# Fitting a minibinder to an arginine-rich helix

Let's begin with an arginine. It projects from a helix of our target, a Butyrivibrio transcriptional regulator containing an XRE-family helix-turn-helix domain, with a hydrophobic patch beside it and more arginines nearby.

Here is the target: METNNMRAIGGRVRMLRVQKGMSQEELARKLRFGSRSMVSEFESGKRALSSANVIDYASFFDVSSDWILFGSGDKEKKEYATEVDAMLQAFYSIRNPRARKVAIEQVRALSVL

And here is the starting minibinder, 87 residues long: MSERARRIAREAVRRLRSAPDPKDPAVIAAVAREVKRRFGLSEKQAELVKEELALLVELGWIYDEPLALLMLLAYMEDYGIGEEDAQ

Co-folded model of the target and the binder:
Amino acid sequence: METNNMRAIGGRVRMLRVQKGMSQEELARKLRFGSRSMVSEFESGKRALSSANVIDYASFFDVSSDWILFGSGDKEKKEYATEVDAMLQAFYSIRNPRARKVAIEQVRALSVL
Amino acid sequence: MSERARRIAREAVRRLRSAPDPKDPAVIAAVAREVKRRFGLSEKQAELVKEELALLVELGWIYDEPLALLMLLAYMEDYGIGEEDAQ
């Protein structure tokens, strides 16, 4: 689902950190933020990510800025690819087999739109 | 991560996924209120759980149960929800 509000953006950057098994303090240190609370505020939507913040997150996690900002497009950066290649890359970025099954079901559900 | 926290997260996600309209703010609030009652959460803890459930619904992540559980549990750990129980 495409969303561009501060809570949704915060949720996506939190997902990136959580899936990497990182604490907020660890991420603040690696991105050279002033404090853990800056990460916490980004993740809760209390503080908006600036363009520079989005670039820092996208570069560090190797994900697209469009995915961070809107929840759409490829999560992973990629060069030119066909629509099929983009879909396969998105699917294989899902490491959990149960999550892959859910992704297939969600794609099938979209077929009726 | 505590067993109590896991039980709270599983119950919250289960109730919301079983509801007829999980996007309805009243449904989300009812789930948080029942979880608060069942597990003895503070008012602040229940509000935080409600906020995270609402976000999981907004992002469509509630329909991916493993992801919803992971994100809610990580959120609860960040806020210390459920850490009083011994395993």

Our arginine is R14, and the binder meets it with E52, M71 and Y75. The binder's third helix lies against target R7 and A8, while its fourth covers target M15 and V18. Throughout, the residues I number below 50 belong to the target, and those above 50 to the binder.

All structures and effects here come from computation, with nothing measured by experiment. Each variant is made from, and compared with, the best design so far, which I call the parent sequence.

## A54P and L67K

In helix 3, A54 grazes target R7, and in helix 4, L67 rests on target M15. Under A54P and L67K, the predicted affinity moves downward, so the parent sequence stays. No reliable pose emerges. Proline may disrupt the helix, and lysine may be a poor partner for methionine, but we cannot separate the two effects.

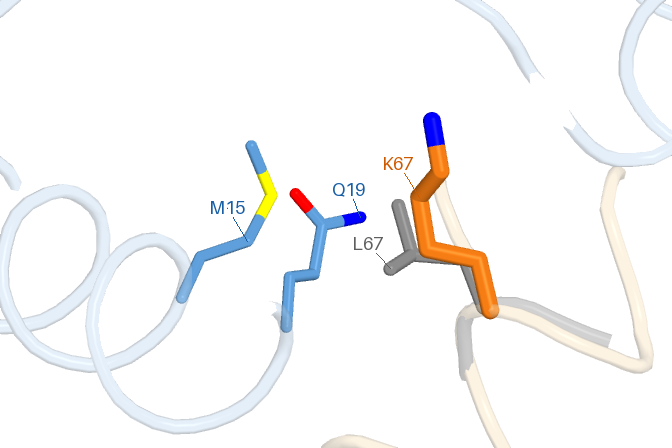
L67K laid onto the earlier pose, with the old side chain gray, the new one orange, and target M15 and Q19 blue. Each close-up shows one of several predicted models, with close polar atoms joined by dashes; the text follows the consensus of the predictions, so the two can differ.

## L70K

L70, in helix 4, lies against target V18. The outcome of L70K is a predicted gain in binding, and this becomes the parent sequence. Lysine keeps the V18 contact and adds a hydrogen bond to Q19. Elsewhere, L59 reaches G11 and E58 loses its salt bridge to R7. A carbon chain with a polar tip probably suits this boundary between nonpolar and polar surface.

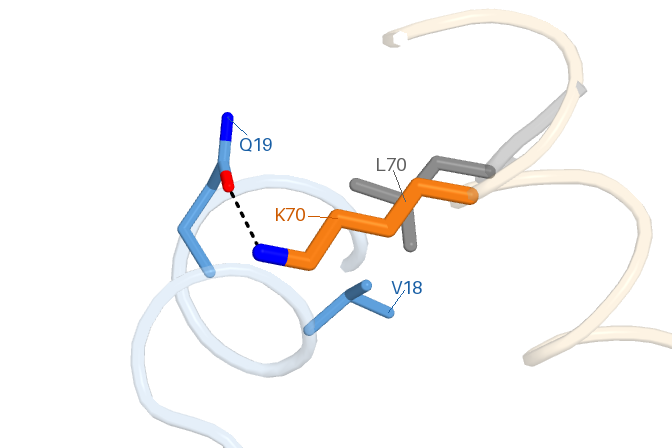
L70K beside target V18 and Q19.

## L55R

L55, in helix 3, only brushes target R7 and G11. With L55R, binding holds about steady, per the model, and the replacement is set aside. Arginine lies against both residues and hydrogen-bonds to the backbone of R7 and E43, while E58 regains its salt bridge. It also brings positive charge near R14, which may offset those gains.

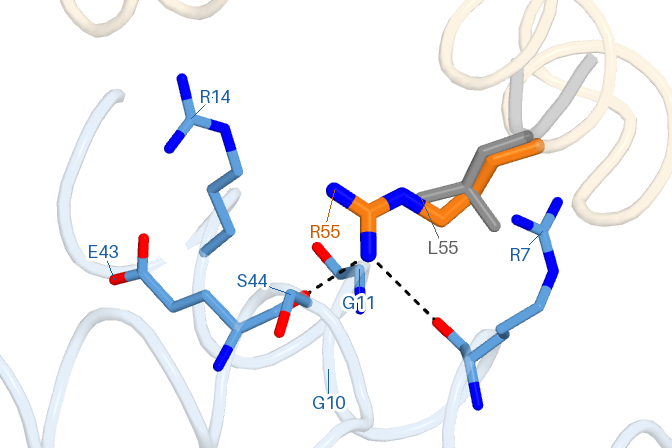
L55R among target R7, G10, G11, R14, E43 and S44.

## E58I and M71E

E58, in helix 3, currently has no lasting target contact, whereas M71, in helix 4, nestles against R14, M15 and V18. Carrying E58I and M71E, the modelled complex appears far less stable, and we keep the parent sequence. The variant cannot be placed with confidence. I suspect the cost of pushing a carboxylate into a hydrophobic patch, although I58 may contribute.

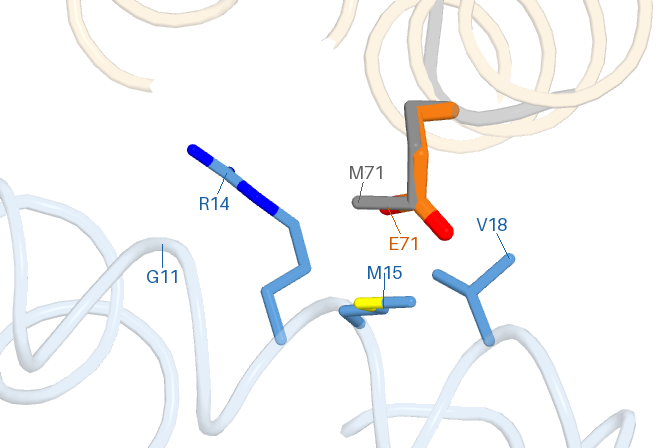
M71E laid onto the earlier pose, with target G11, R14, M15 and V18.

## E51Q and L59M

In helix 3, E51 makes a backbone hydrogen bond with target R7, and L59 covers A8 and G11. Set E51Q with L59M against the parent sequence, and predicted binding is roughly equivalent, so neither is kept. Glutamine preserves the hydrogen bond, and methionine touches A8 and R12. One nonpolar side chain seems able to stand in for another here.

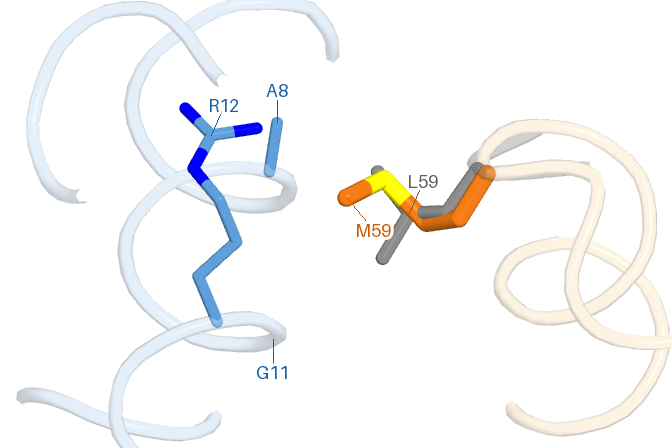
L59M with target A8, G11 and R12.

## E58L

Now E58, still without a steady partner, becomes leucine. When we assess binding, this variant is predicted to bind less strongly than the parent sequence, which stays. Leucine does reach target N4, so the contacts alone do not explain the loss.

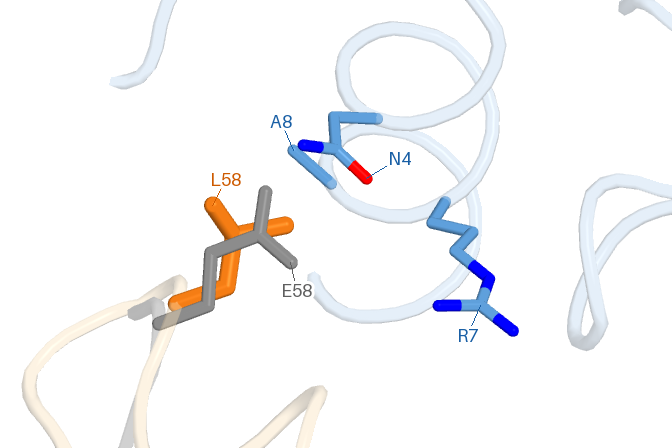
E58L near target N4, R7 and A8.

## L55A and D78Y

L55 skims target R7 and G11, while D78, in helix 4, forms a salt bridge with R17 and sits near the negative E43. Under L55A and D78Y, the computed affinity moves sharply downward, and both are discarded. There is no dependable pose to inspect. Exchanging a salt bridge for a bulky ring is a plausible cause, though shortening L55 could also matter.

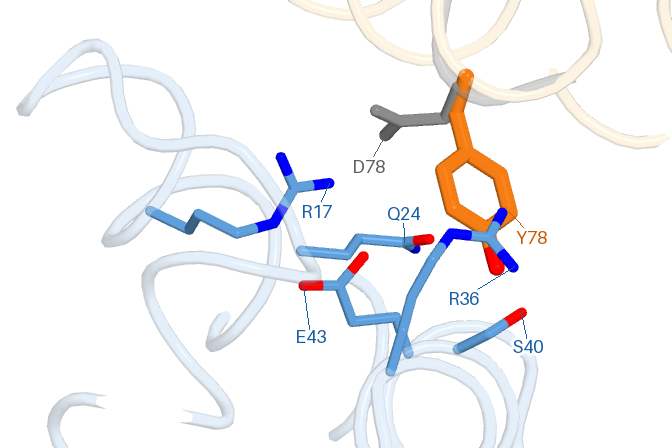
D78Y laid onto the earlier pose, with target R17, Q24, R36, S40 and E43.

## L59R

L59 sits on two tiny target residues, A8 and G11. The outcome of L59R is a large predicted loss of binding, leaving the parent sequence in place. The model finds no convincing arrangement. Those small residues offer a nonpolar floor flanked by R7 and R12, where another positive charge would probably be both stripped of water and repelled.

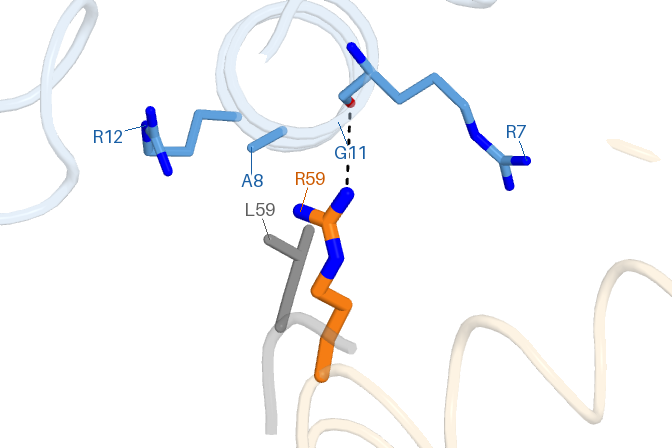
L59R with target R7, A8, G11 and R12.

## Y75L

Y75, in helix 4, now makes only glancing contact with target R14. With Y75L, modelled binding holds about steady, and the parent sequence is unchanged. Leucine touches R14 just as lightly, and M71 gains a backbone hydrogen bond with it. The aromatic ring seems dispensable.

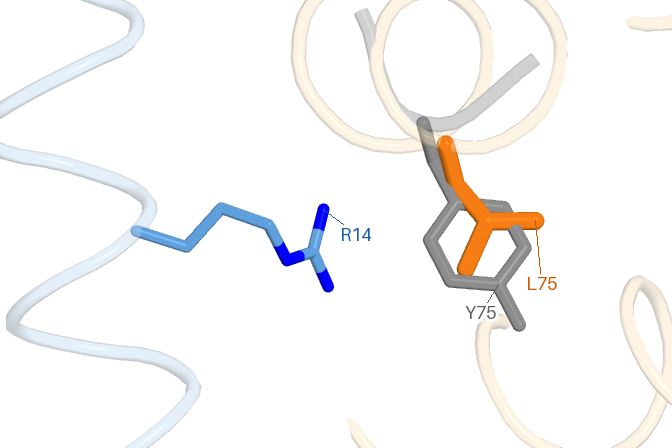
Y75L beside target R14.

## K70Q

K70 leans on target V18 and hydrogen-bonds to Q19. Carrying K70Q, the computed complex appears about as stable as that of the parent sequence, so lysine stays. Glutamine retains V18 but loses the Q19 bond. This suggests that neither that bond nor the positive charge is essential, and that a long polar side chain is enough.

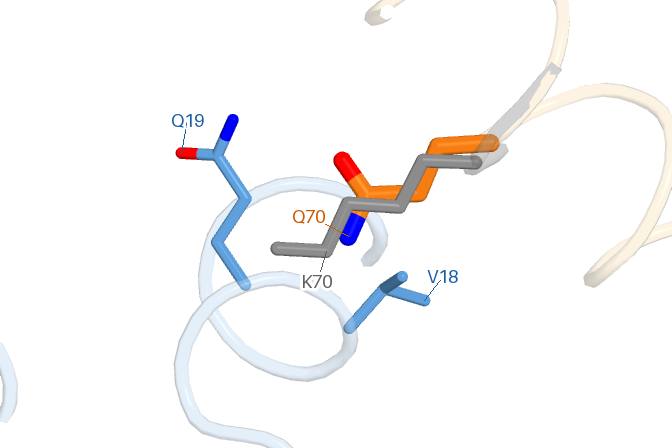
K70Q beside target V18 and Q19.

## L55R and Y75L

Here two familiar replacements come together, at L55, which grazes target R7 and G11, and Y75, which grazes R14. Against the parent sequence, L55R with Y75L is predicted to bind more strongly, and both are carried forward.

R55 rests on R7, still near the like charge of R14, and L75 remains a light contact. E58 recovers its R7 salt bridge, and Y79 gains a hydrogen bond to S40. Each replacement was neutral alone on this same parent sequence, so the gain needs the pair. Perhaps removing the ring lets the helices settle around the new arginine.

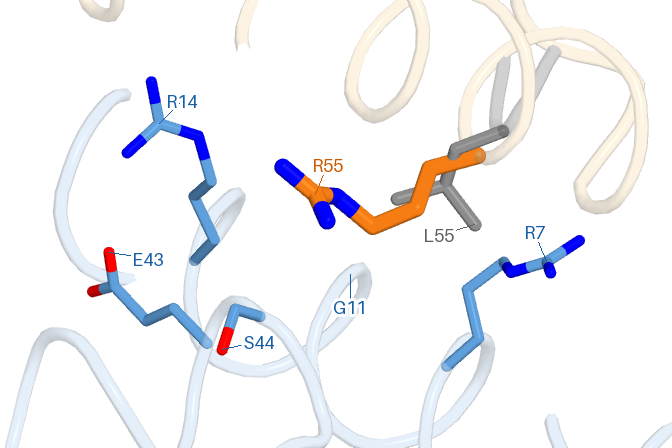
L55R with target R7, G11, R14, E43 and S44.

## M76A

M76, in helix 4, has no persistent contact with the target. Assessed for binding, the M76A variant is expected to hold on more strongly, and it becomes the parent sequence. Alanine makes no steady contact either, but Y79 adds a hydrogen bond to target Q24. The effect is presumably indirect, through a small adjustment of helix 4.

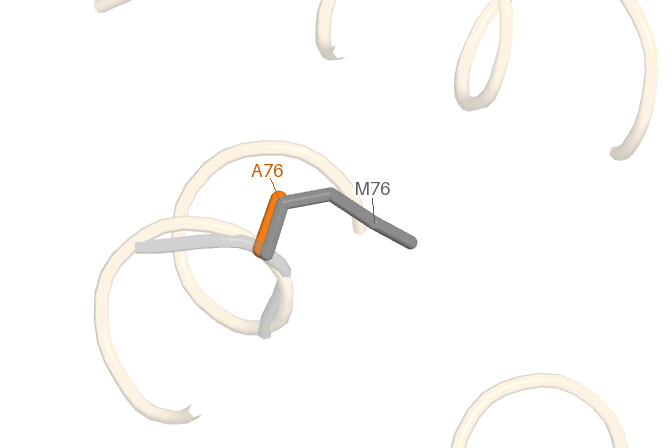
M76A, with no target residue near enough to draw.

## D78I

D78 now forms salt bridges with target R14 and R17, touches Q24 and makes a backbone hydrogen bond with R36, with E43 still nearby. Under D78I, the predicted affinity moves far downward, so aspartate stays. No trustworthy pose remains. Isoleucine cannot pair with arginine, and I infer that this attraction matters much more than relief from E43's like charge.

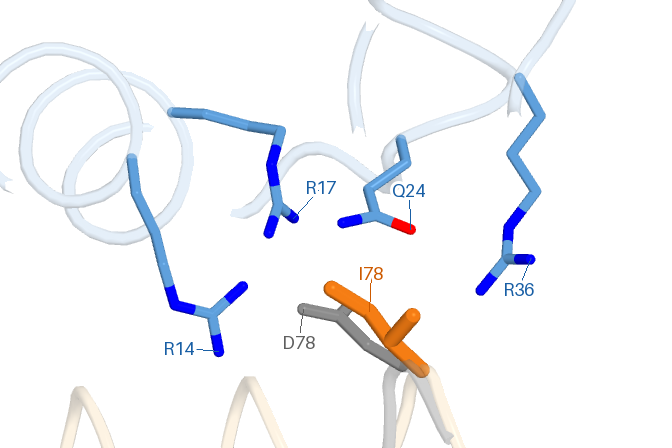
D78I laid onto the earlier pose, with target R14, R17, Q24 and R36.

## L75I

L75 just reaches target R14. The outcome of L75I is a computed loss of binding, and the replacement is dropped. Isoleucine actually sits more closely against R14, and R55 gains hydrogen bonds to the target backbone. However, E52 loses its R14 salt bridge and Y79 its Q24 bond, and those losses may outweigh the added contacts.

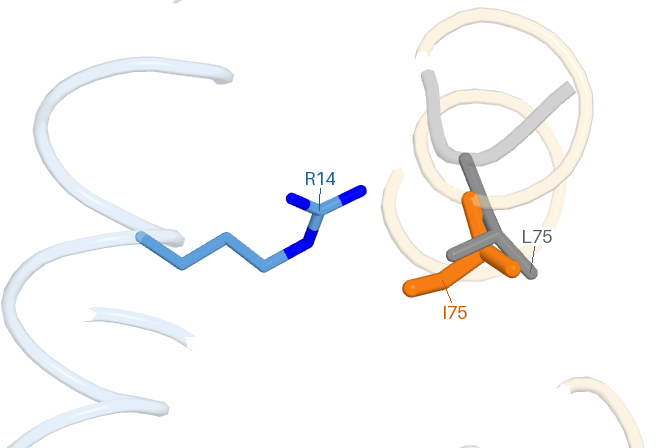
L75I beside target R14.

## L59K

We return to L59, lying over target A8 and G11. With L59K, binding drops steeply, per the model, and the parent sequence stands. The binder's placement becomes uncertain. Lysine echoes arginine, while methionine was tolerated alongside E51Q, which points to positive charge as the likely problem.

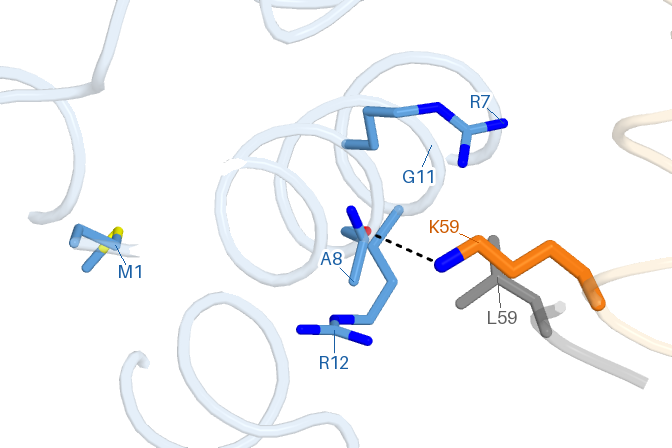
L59K with target M1, R7, A8, G11 and R12.

## E52T and K70R

E52, in helix 3, pairs with target R14, and K70 contacts V18 and Q19. Carrying E52T and K70R, the predicted complex appears far less stable, and neither is kept. The model settles on no clear pose. Since position 70 accepts glutamine, removing the E52 salt bridge is the likelier cause, but this variant does not isolate it.

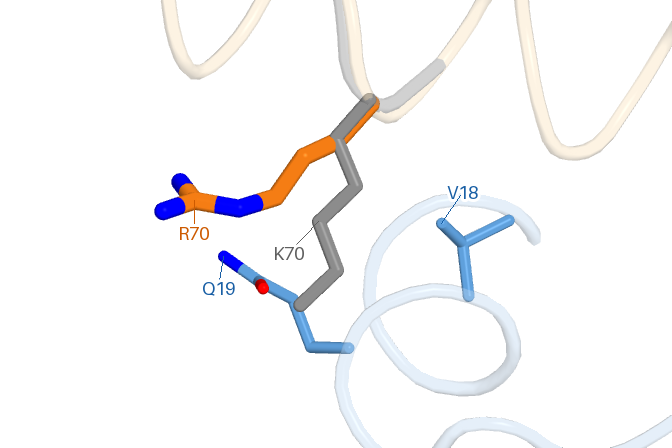
K70R laid onto the earlier pose, with target V18 and Q19.

## L59F and M71G

L59 covers target A8 and G11, and M71 spans R14, M15 and V18. Compared with the parent sequence, L59F with M71G gives much weaker predicted binding, and both are discarded.

The pose shifts. Phenylalanine lies on G11, R12 and M15, while glycine scarcely reaches R14 and V18. R55 loses its contact with R7, E58 its bond to N5, and W61 its contact with R12. Glycine probably leaves a hole and loosens helix 4, and the larger ring may displace the binder too.

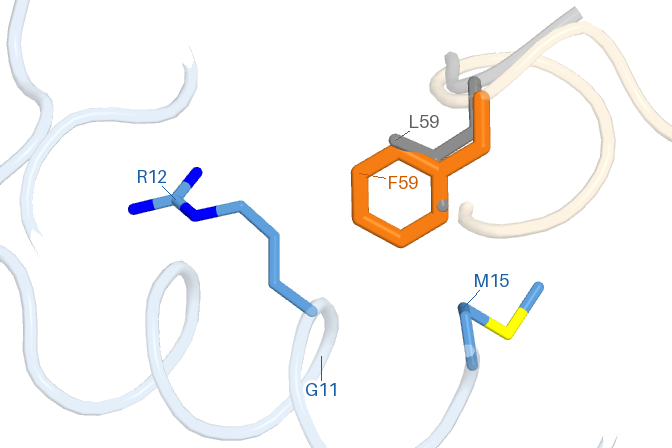
L59F with target G11, R12 and M15, the old binder laid onto the new pose.

## E58L and L75V

E58 now hydrogen-bonds to target N5 and pairs with R7, while L75 brushes R14. When binding is assessed for E58L with L75V, the variant is predicted to bind more strongly, and it becomes the parent sequence.

L58 lies across N4, R7 and A8, and V75 sits against R14. R55 trades its packing on R7 for G11 and hydrogen bonds to the backbone of R7 and S44. D78 loses its R14 salt bridge, but E52 keeps its own. Remember that E58L alone fared worse earlier. Valine may supply the benefit, or the intervening replacements may give leucine a better seat, and we cannot tell which.

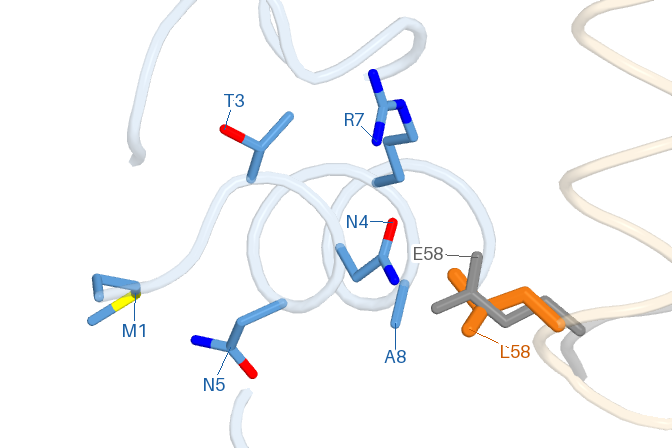
E58L with target M1, T3, N4, N5, R7 and A8.

## L55R, E58L, L70K, Y75V and M76A together

These five replacements give the best design overall, with a confidently modelled interface and far better predicted binding than the start.

Its sequence is: MSERARRIAREAVRRLRSAPDPKDPAVIAAVAREVKRRFGLSEKQAELVKEELARLVLLGWIYDEPLALKMLLAVAEDYGIGEEDAQ

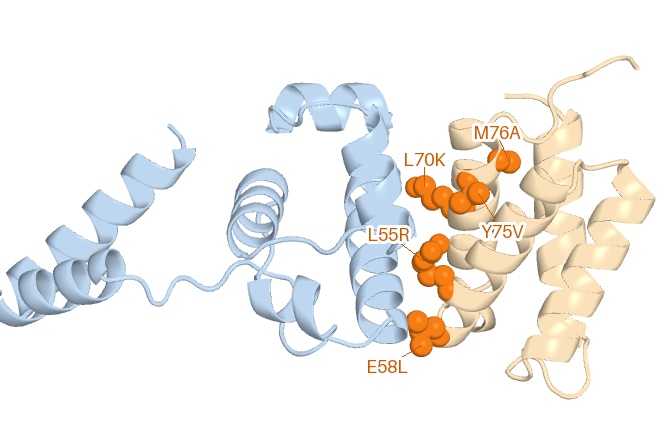
The whole final complex, with the target pale blue, the binder pale orange, and side chains that differ from the start as orange spheres.

So what does this target want? The predictions favor acidic side chains at binder positions 52 and 78, facing target R14 and R17. They also favor a hydrophobic center, with L59 over A8 and G11, and M71 against R14, M15 and V18. W61, L67 and A74 complete that surface, though none was changed on its own.

Around the center, they favor a long polar side chain at 70, alanine at 76, and arginine at 55 paired with an aliphatic residue at 75. Shape matters there, since isoleucine does worse than leucine. Leucine at 58 is favored only in the later setting with V75, and Y79 supplies hydrogen bonds to target Q24 and S40.

Above all, the predictions advise against positive charge at 59 and a hydrophobic replacement at 78. With less certainty, because these changes came in pairs, they also discourage removing the acid at 52, and placing proline at 54, lysine at 67, or glutamate or glycine at 71.